Our target is a helix-turn-helix protein from Paenibacillaceae. The site spans several helices and a connecting loop, and the binder is an antibody Fv.

The target sequence: MASYIRGKCLLQPVLNLIGMKQAELARRTGYSARMISHYATNTKLMSPEAMYSITSIIQMYMPNFRMEHLYEWEWEQ

The starting binder: VH: QVQLVQSGAEVKKPGASVKVSCKAFGYTFTNDALHWVRQAPGQGLEWVGWINPYSGETNYAQKFQGRVTMTRDTSISTAYMELSRLRSDDTAVYYCARMPMGEYGEAIWGQGTMVTVSS VL: DIQMTQSPSSVSASVGDRVTIACRASESISNELNWYQQRPGKAPQLLIYAADKLESGVPSRFSGSGSGTDFTLTINSLQPEDFATYYCQQSYDNPYTFGGGTKLEIK

Here is the predicted structure of the unmutated complex.
Amino acid sequence: MASYIRGKCLLQPVLNLIGMKQAELARRTGYSARMISHYATNTKLMSPEAMYSITSIIQMYMPNFRMEHLYEWEWEQ
Amino acid sequence: QVQLVQSGAEVKKPGASVKVSCKAFGYTFTNDALHWVRQAPGQGLEWVGWINPYSGETNYAQKFQGRVTMTRDTSISTAYMELSRLRSDDTAVYYCARMPMGEYGEAIWGQGTMVTVSS
Amino acid sequence: DIQMTQSPSSVSASVGDRVTIACRASESISNELNWYQQRPGKAPQLLIYAADKLESGVPSRFSGSGSGTDFTLTINSLQPEDFATYYCQQSYDNPYTFGGGTKLEIK
């Protein structure tokens, strides 16, 4: 069965672009530094709630940023 | 000046609820998670939970799940913590705080709100 | 949950003494360890963050060290205003837990 799935997590490149360290994102969102690191390394997939909260912070710097921009999307057969 | 200002002391009976407010001054309220910490008389500090003031997302310590609700009103830069079904062992000073994370210090604590639960 | 164990629970010391307070985490927290001072009737005040970084306005007689699971707060040459309760707190993972506290009393 073919579907779109989340591939590479783009959190770290986005944080680099806006000049924000993972610890600052953690402080702002309340997510732990451990959890932010797990998201950034794709060790753990973000929940919808995490994607919303993280996107909300990024949008302060990139107003047109959208939740789906946190990942590359891959077609898997 | 940067500060967090909390509502005044409360006296409640067992089974009631209490709602403590925390108003932010001197910084952008939605920029940082806000934490709640309590301290029973003569006891140590106990983390209750956090709220992300931008998104409204919350995270509570397991001990408080089902009894605590954290909310905010961004239009007045104010966070709230409501604790329901109060018991005498909920008697404590309740603090709101912006807490340090990684290389980012600059902690801010509210002055504390004494909540007394007695018959 | 990450448990934070502080020792000693209390210590008596004199003005001018050097005091060391220990804090141990139940698992590695890297350098995500903070130290607070609390005077009676007051909110806690941050002294040290990231294990060894001094908060702005805190006297240099305070220092922190450690990483992983074992951390220390050192107060060189105690002053009268240093008699208070000290707490460690980890900011590595939810829930953000505190140590039990160390009460520093005048001898």

Binder residues carry HC or LC, for heavy or light chain, and are numbered sequentially along each; all others belong to the target. Every structure here is predicted, and every verdict on binding is computed from those structures, not measured.

We begin with four LC swaps: glutamine in place of Glu32, aspartate in place of Ser91, glutamate in place of Tyr92 and glycine in place of Asn94. With these, the modelled binder appears to outbind the starting design. LC Tyr92 only rested against Arg34, whereas glutamate adds a salt bridge and a backbone hydrogen bond, and LC Ser28 now bonds to Arg34 too. The other three merely graze the target. Charge pairing plausibly helps, though no swap is isolated. All four carry forward.

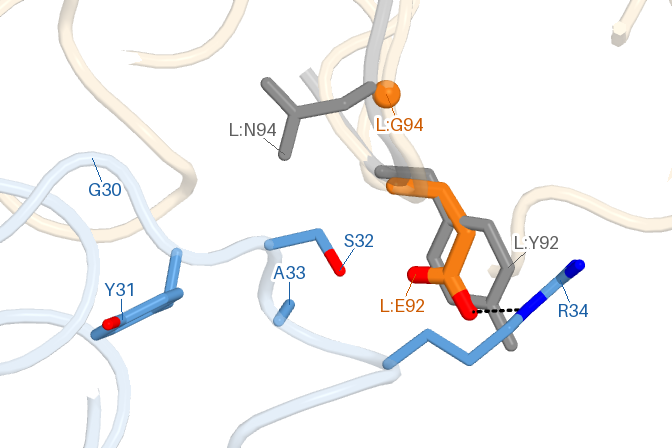
Glutamate in place of LC Tyr92 and glycine in place of LC Asn94 near Ser32 and Arg34, with old side chains gray, new ones orange and target residues blue. In every panel, a dashed line is a polar contact in that particular model; a bond that most other predictions lack is treated as absent in the text.

Next, glycine in place of HC Ala33 and histidine in place of LC Tyr96: predicted binding falls far below the best design so far. The alanine's backbone bonded to those of Arg27 and Arg28, and the tyrosine bonded to the Gly30 and Ser32 backbones. No reliable pose emerges, so we can only speculate that flexible glycine loosens its loop.

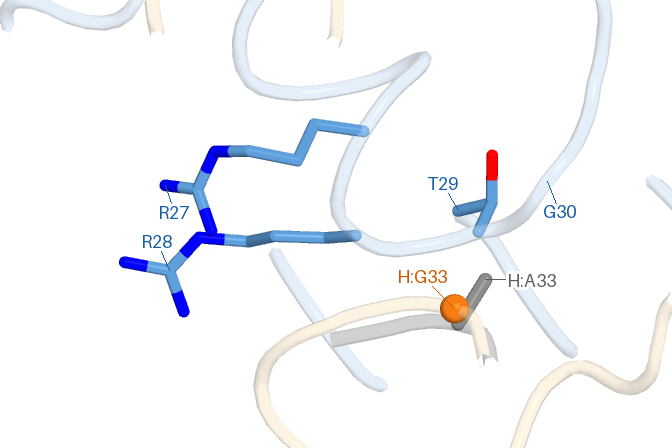
Glycine in place of HC Ala33, overlaid on the earlier pose near Arg27 and Arg28.

The binder bearing asparagine in place of HC Tyr54, aspartate in place of LC Ser30, tyrosine in place of LC Glu92 and phenylalanine in place of LC Tyr96 is predicted to engage far less tightly. Arg34 loses a salt bridge and its bond to LC Ser28. Phenylalanine, lacking a hydroxyl, cannot bond to Gly30 or Ser32. Asparagine scarcely reaches Ser56 and Met60, where tyrosine packed, and LC position 30 stays out of contact.

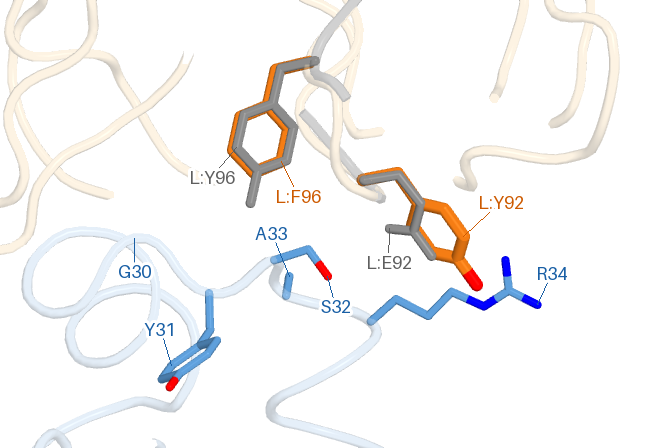
Tyrosine in place of LC Glu92 and phenylalanine in place of LC Tyr96, near Ser32 and Arg34.

Taken by themselves, tyrosine in place of LC Glu92 and phenylalanine in place of LC Tyr96 may, by prediction, render the binder less potent. The same bonds to Gly30, Ser32 and Arg34 disappear. New hydrogen bonds, from LC Tyr92 to Ser32 and HC Tyr104 to Arg27, apparently do not compensate.

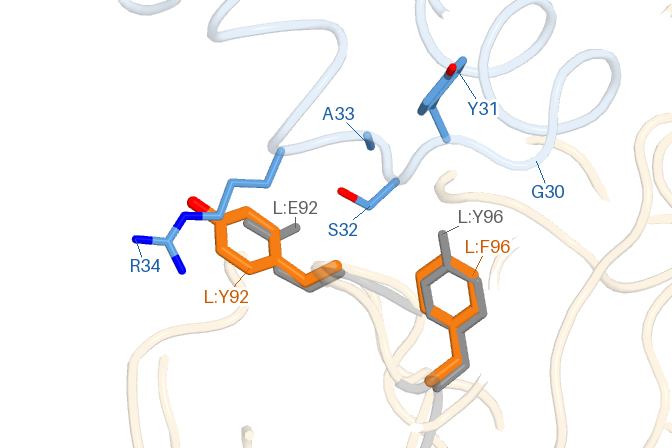
Tyrosine in place of LC Glu92 and phenylalanine in place of LC Tyr96, beside Gly30 through Arg34.

Putting lysine in place of HC Glu57 and arginine in place of HC Glu103 is expected to make binding much weaker. HC Glu57 hydrogen-bonded to Tyr31 and Ser53, while HC Glu103 lay against Ala23. Lysine cannot accept hydrogen bonds as glutamate does, which may matter, but this double charge reversal leaves no trustworthy pose to inspect.

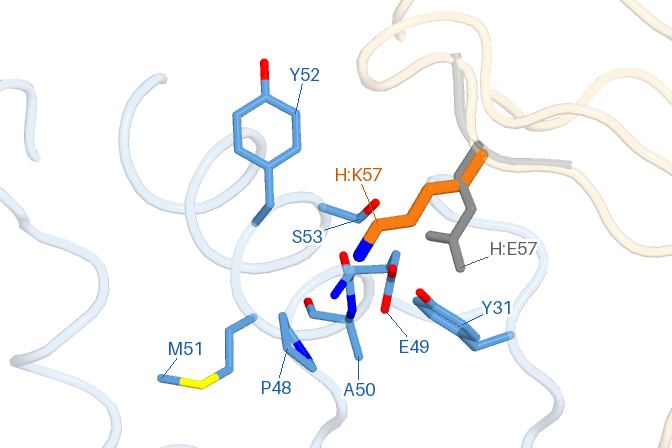
Lysine in place of HC Glu57, overlaid on the earlier pose near Tyr31 and Ser53.

The variant with tryptophan in place of HC Asn52 and leucine in place of HC Ser55 is one to drop, with far worse predicted binding. Asparagine sat against Thr29, and serine touched Tyr52 and bonded to Ser53. Larger, greasier side chains may not fit here, though their placement is uncertain.

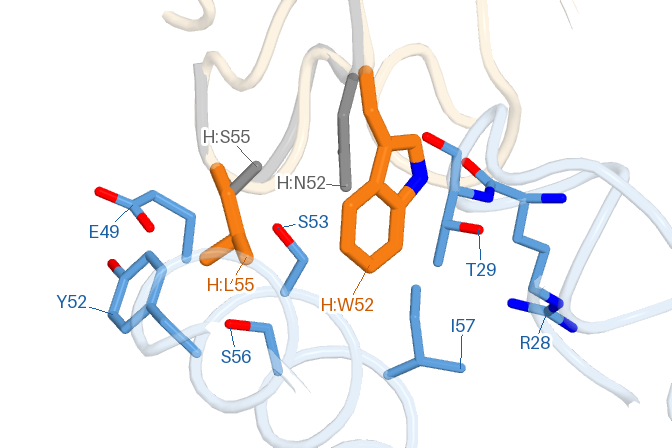
Tryptophan in place of HC Asn52 and leucine in place of HC Ser55, overlaid on the earlier pose near Thr29 and Ser53.

With leucine in place of HC Glu57, phenylalanine in place of HC Tyr104, serine in place of LC Asp52 and phenylalanine in place of LC Glu92, the modelled binder badly underperforms the best design so far. The glutamates' hydrogen bonds to Tyr31 and Ser53 and salt bridge to Arg34 vanish, and HC position 104 leaves Arg27. LC position 52 has no lasting contact either way. Stripping polar partners from both chains probably explains the fall.

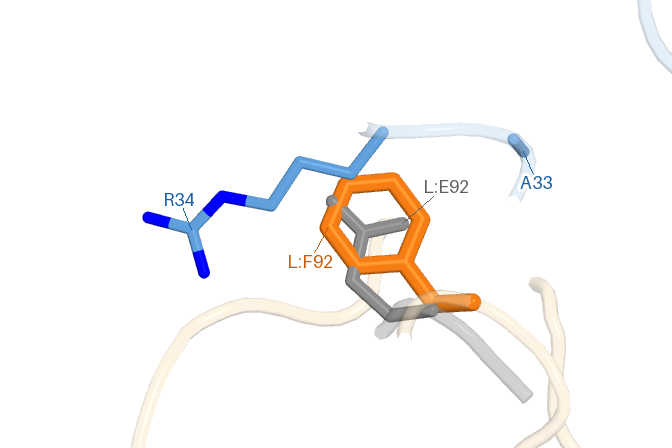
Phenylalanine in place of LC Glu92, beside Ala33 and Arg34.

Now serine in place of LC Asp52 and leucine in place of LC Tyr96: predicted binding goes up, and both carry forward. Neither new residue holds a contact, so the tyrosine's bonds to Gly30 and Ser32 seem dispensable. HC Arg98 also no longer sits close to Arg27. Relieving that repulsion may help, but the swapped residues' own contacts do not explain the gain.

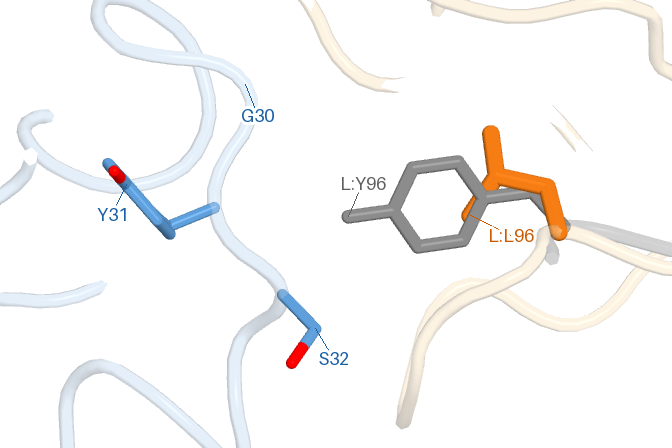
Leucine in place of LC Tyr96, with Gly30, Tyr31 and Ser32.

The binder bearing asparagine in place of HC Tyr54 and aspartate in place of LC Ser30 is predicted to engage more tightly, so we keep both. Asparagine settles against Ile57 instead of Ser56 and Met60, while aspartate finds no regular partner. This pair appeared earlier in a much poorer variant, so its effect may depend on the surrounding swaps.

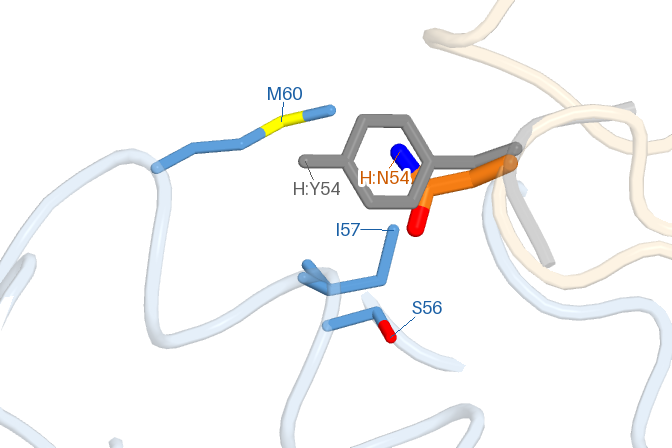
Asparagine in place of HC Tyr54, near Ser56, Ile57 and Met60.

Tyrosine in place of LC Glu92 and aspartate in place of LC Gly94 may, by prediction, leave the binder far less potent. No dependable pose results. Tyrosine cannot keep the salt bridge to Arg34, and aspartate perhaps crowds the spot where glycine skimmed Ser32.

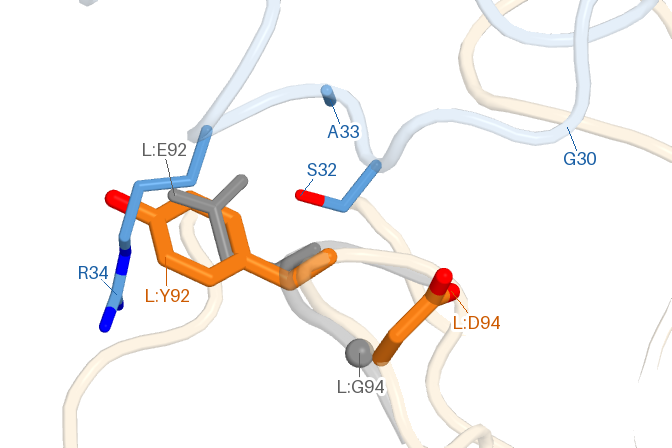
Tyrosine in place of LC Glu92 and aspartate in place of LC Gly94, overlaid on the earlier pose near Ser32 and Arg34.

Putting threonine in place of HC Asp32 and glycine in place of HC Tyr104 is expected to weaken binding. Neutral threonine gives up the salt bridge to Arg27, and glycine has no ring to lay against Ala23 and Glu24. HC Met101 also loses Ala23. Any of these losses could contribute.

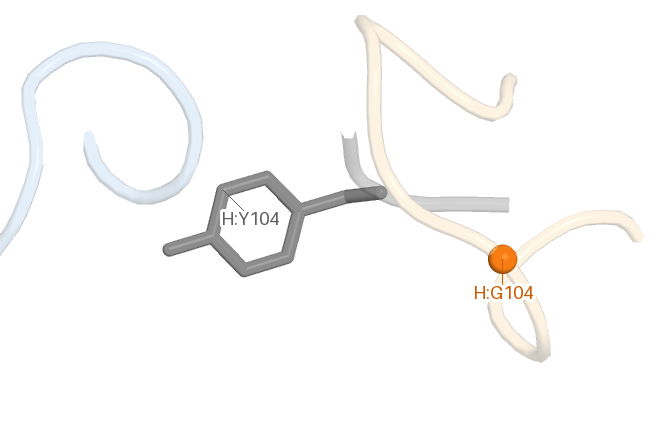
Glycine in place of HC Tyr104, with the old binder overlaid on the new pose.

The variant with tyrosine in place of both HC Asn31 and HC Ala33, arginine in place of HC Glu57 and tryptophan in place of LC Glu92 is a discard, computed to bind far worse. The first two positions made backbone bonds at Arg27 and Arg28, and the glutamates held Tyr31, Ser53 and Arg34. Added bulk and lost negative charge are both suspects, but the pose is too uncertain to say more.

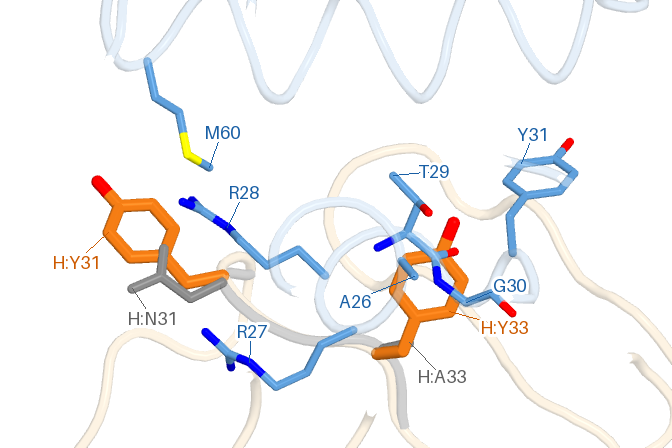
Tyrosines in place of HC Asn31 and HC Ala33, overlaid on the earlier pose near Arg27 and Arg28.

With aspartate in place of HC Glu57 and asparagine in place of LC Gly94, the modelled binder roughly matches the best design so far, which stays unchanged. The shorter acid stops packing against Tyr31 and Glu49 but still bonds to Tyr31 and Ser53, suggesting that this packing is secondary. Asparagine, like glycine, only brushes the target loop.

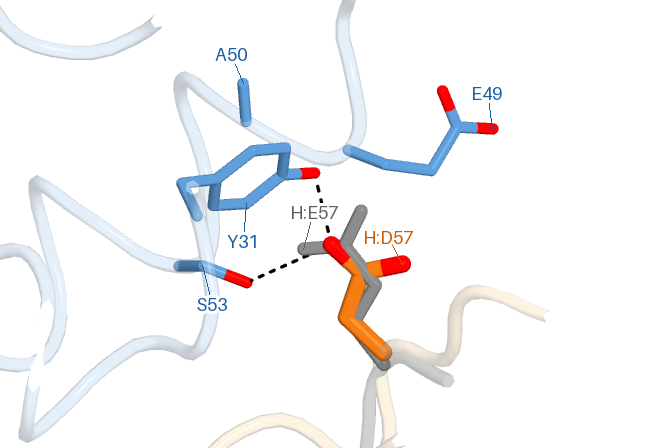
Aspartate in place of HC Glu57, near Tyr31, Glu49 and Ser53.

Glutamate in place of HC Tyr104 and tyrosine in place of LC Gly94: predicted binding drops sharply. Where a ring lay against Ala23 and Glu24, an acid now faces Glu24 and probably repels it. The new tyrosine gains contacts along Gly30 to Ser32, but LC Asp93 loses its bond to Ser32, HC Asn54 leaves Ile57 and HC Met101 leaves Ala23.

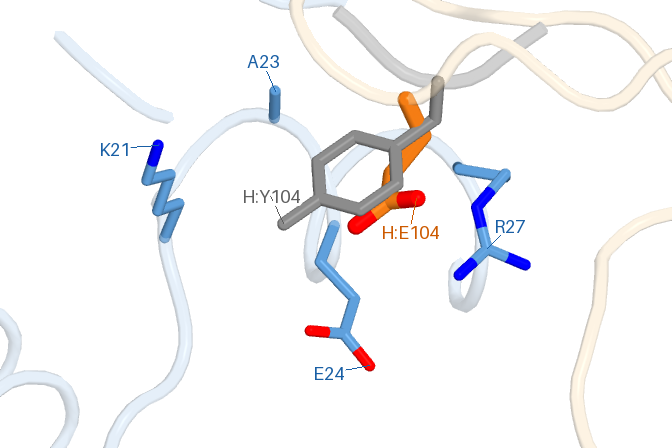
Glutamate in place of HC Tyr104, near Ala23, Glu24 and Arg27.

The binder bearing glutamate in place of HC Asp32 and tryptophan in place of LC Glu92 is predicted to engage much less tightly. The longer acid preserves the salt bridge to Arg27. Tryptophan covers Ala33 and Arg34 but cannot pair with the arginine's charge, which seems the likelier cost. LC Ser28 also releases Arg34, and HC Asn54 releases Ile57.

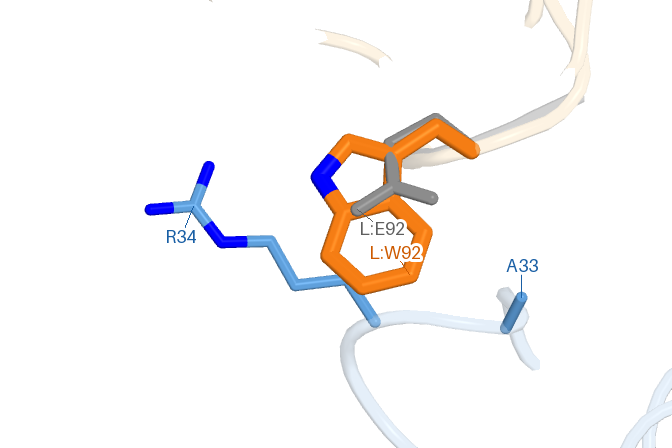
Tryptophan in place of LC Glu92, beside Ala33 and Arg34.

Glutamine in place of HC Glu57 and aspartate in place of LC Glu92 may render the binder less potent, according to the prediction. Glutamine keeps the old contacts without the charge, while aspartate keeps the salt bridge to Arg34 without the packing. Charge at the first position or reach at the second could matter.

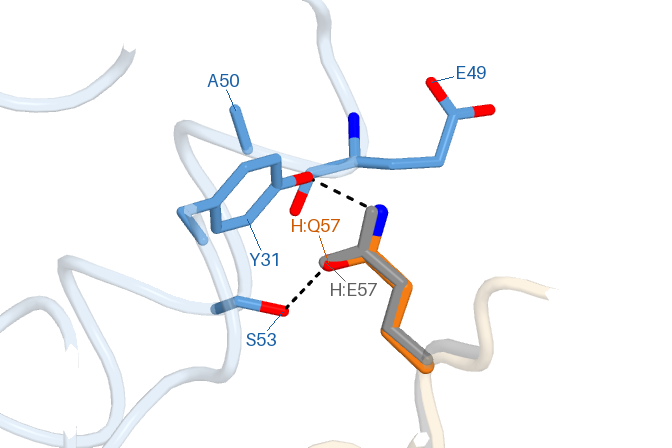
Glutamine in place of HC Glu57, near Tyr31, Glu49 and Ser53.

The variant with tyrosine in place of LC Glu92 and asparagine in place of LC Gly94 is set aside, with worse predicted binding. Arg34 again loses a salt bridge and its bond to LC Ser28. Asparagine only grazes the loop and was tolerated earlier, which points toward the missing glutamate.

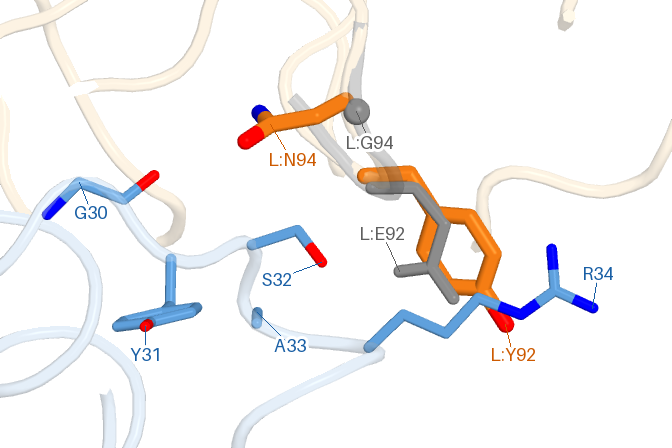
Tyrosine in place of LC Glu92 and asparagine in place of LC Gly94, beside Gly30 through Arg34.

The best design overall therefore carries HC Asn54 and, on the LC, Asp30, Gln32, Ser52, Asp91, Glu92, Gly94 and Leu96. Its interface is confidently modelled, and it is predicted to bind far better than the start.

Its sequence: VH: QVQLVQSGAEVKKPGASVKVSCKAFGYTFTNDALHWVRQAPGQGLEWVGWINPNSGETNYAQKFQGRVTMTRDTSISTAYMELSRLRSDDTAVYYCARMPMGEYGEAIWGQGTMVTVSS VL: DIQMTQSPSSVSASVGDRVTIACRASESIDNQLNWYQQRPGKAPQLLIYAASKLESGVPSRFSGSGSGTDFTLTINSLQPEDFATYYCQQDEDGPLTFGGGTKLEIK

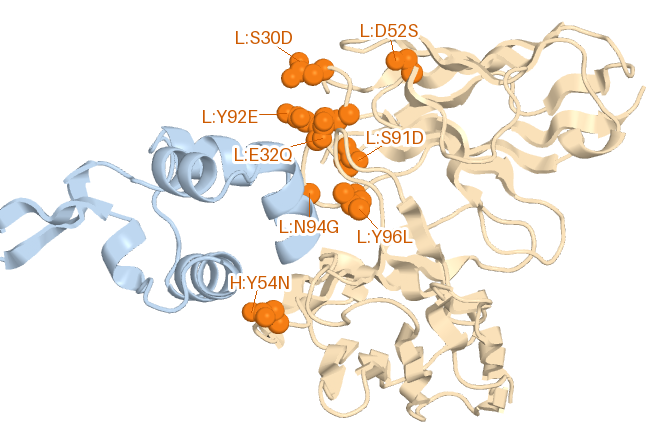
The final complex, with the target pale blue, the binder pale orange and side chains changed from the start as orange spheres.

So what does this target want? The predictions favor acids facing its arginines: HC Asp32 at Arg27, and LC Glu27, LC Glu92 and LC Asp93 around Arg34. Glutamate at LC position 92 offers both charge and reach, and every variant replacing it fares worse, although none changes it alone. They also favor an acid at HC position 57, bonding to Tyr31 and Ser53.

Around these, the favored design keeps compact residues at HC positions 33, 52, 54 and 55, HC Trp50 against Gly30 and Tyr31, and HC Met101 and HC Tyr104 against the helix bearing Ala23. Glycine or asparagine appears to suit LC position 94, and leucine serves at LC position 96. The predictions discourage aromatics at LC position 92, positive charge at HC position 57, an acid facing Glu24, and bulk where small residues meet the target.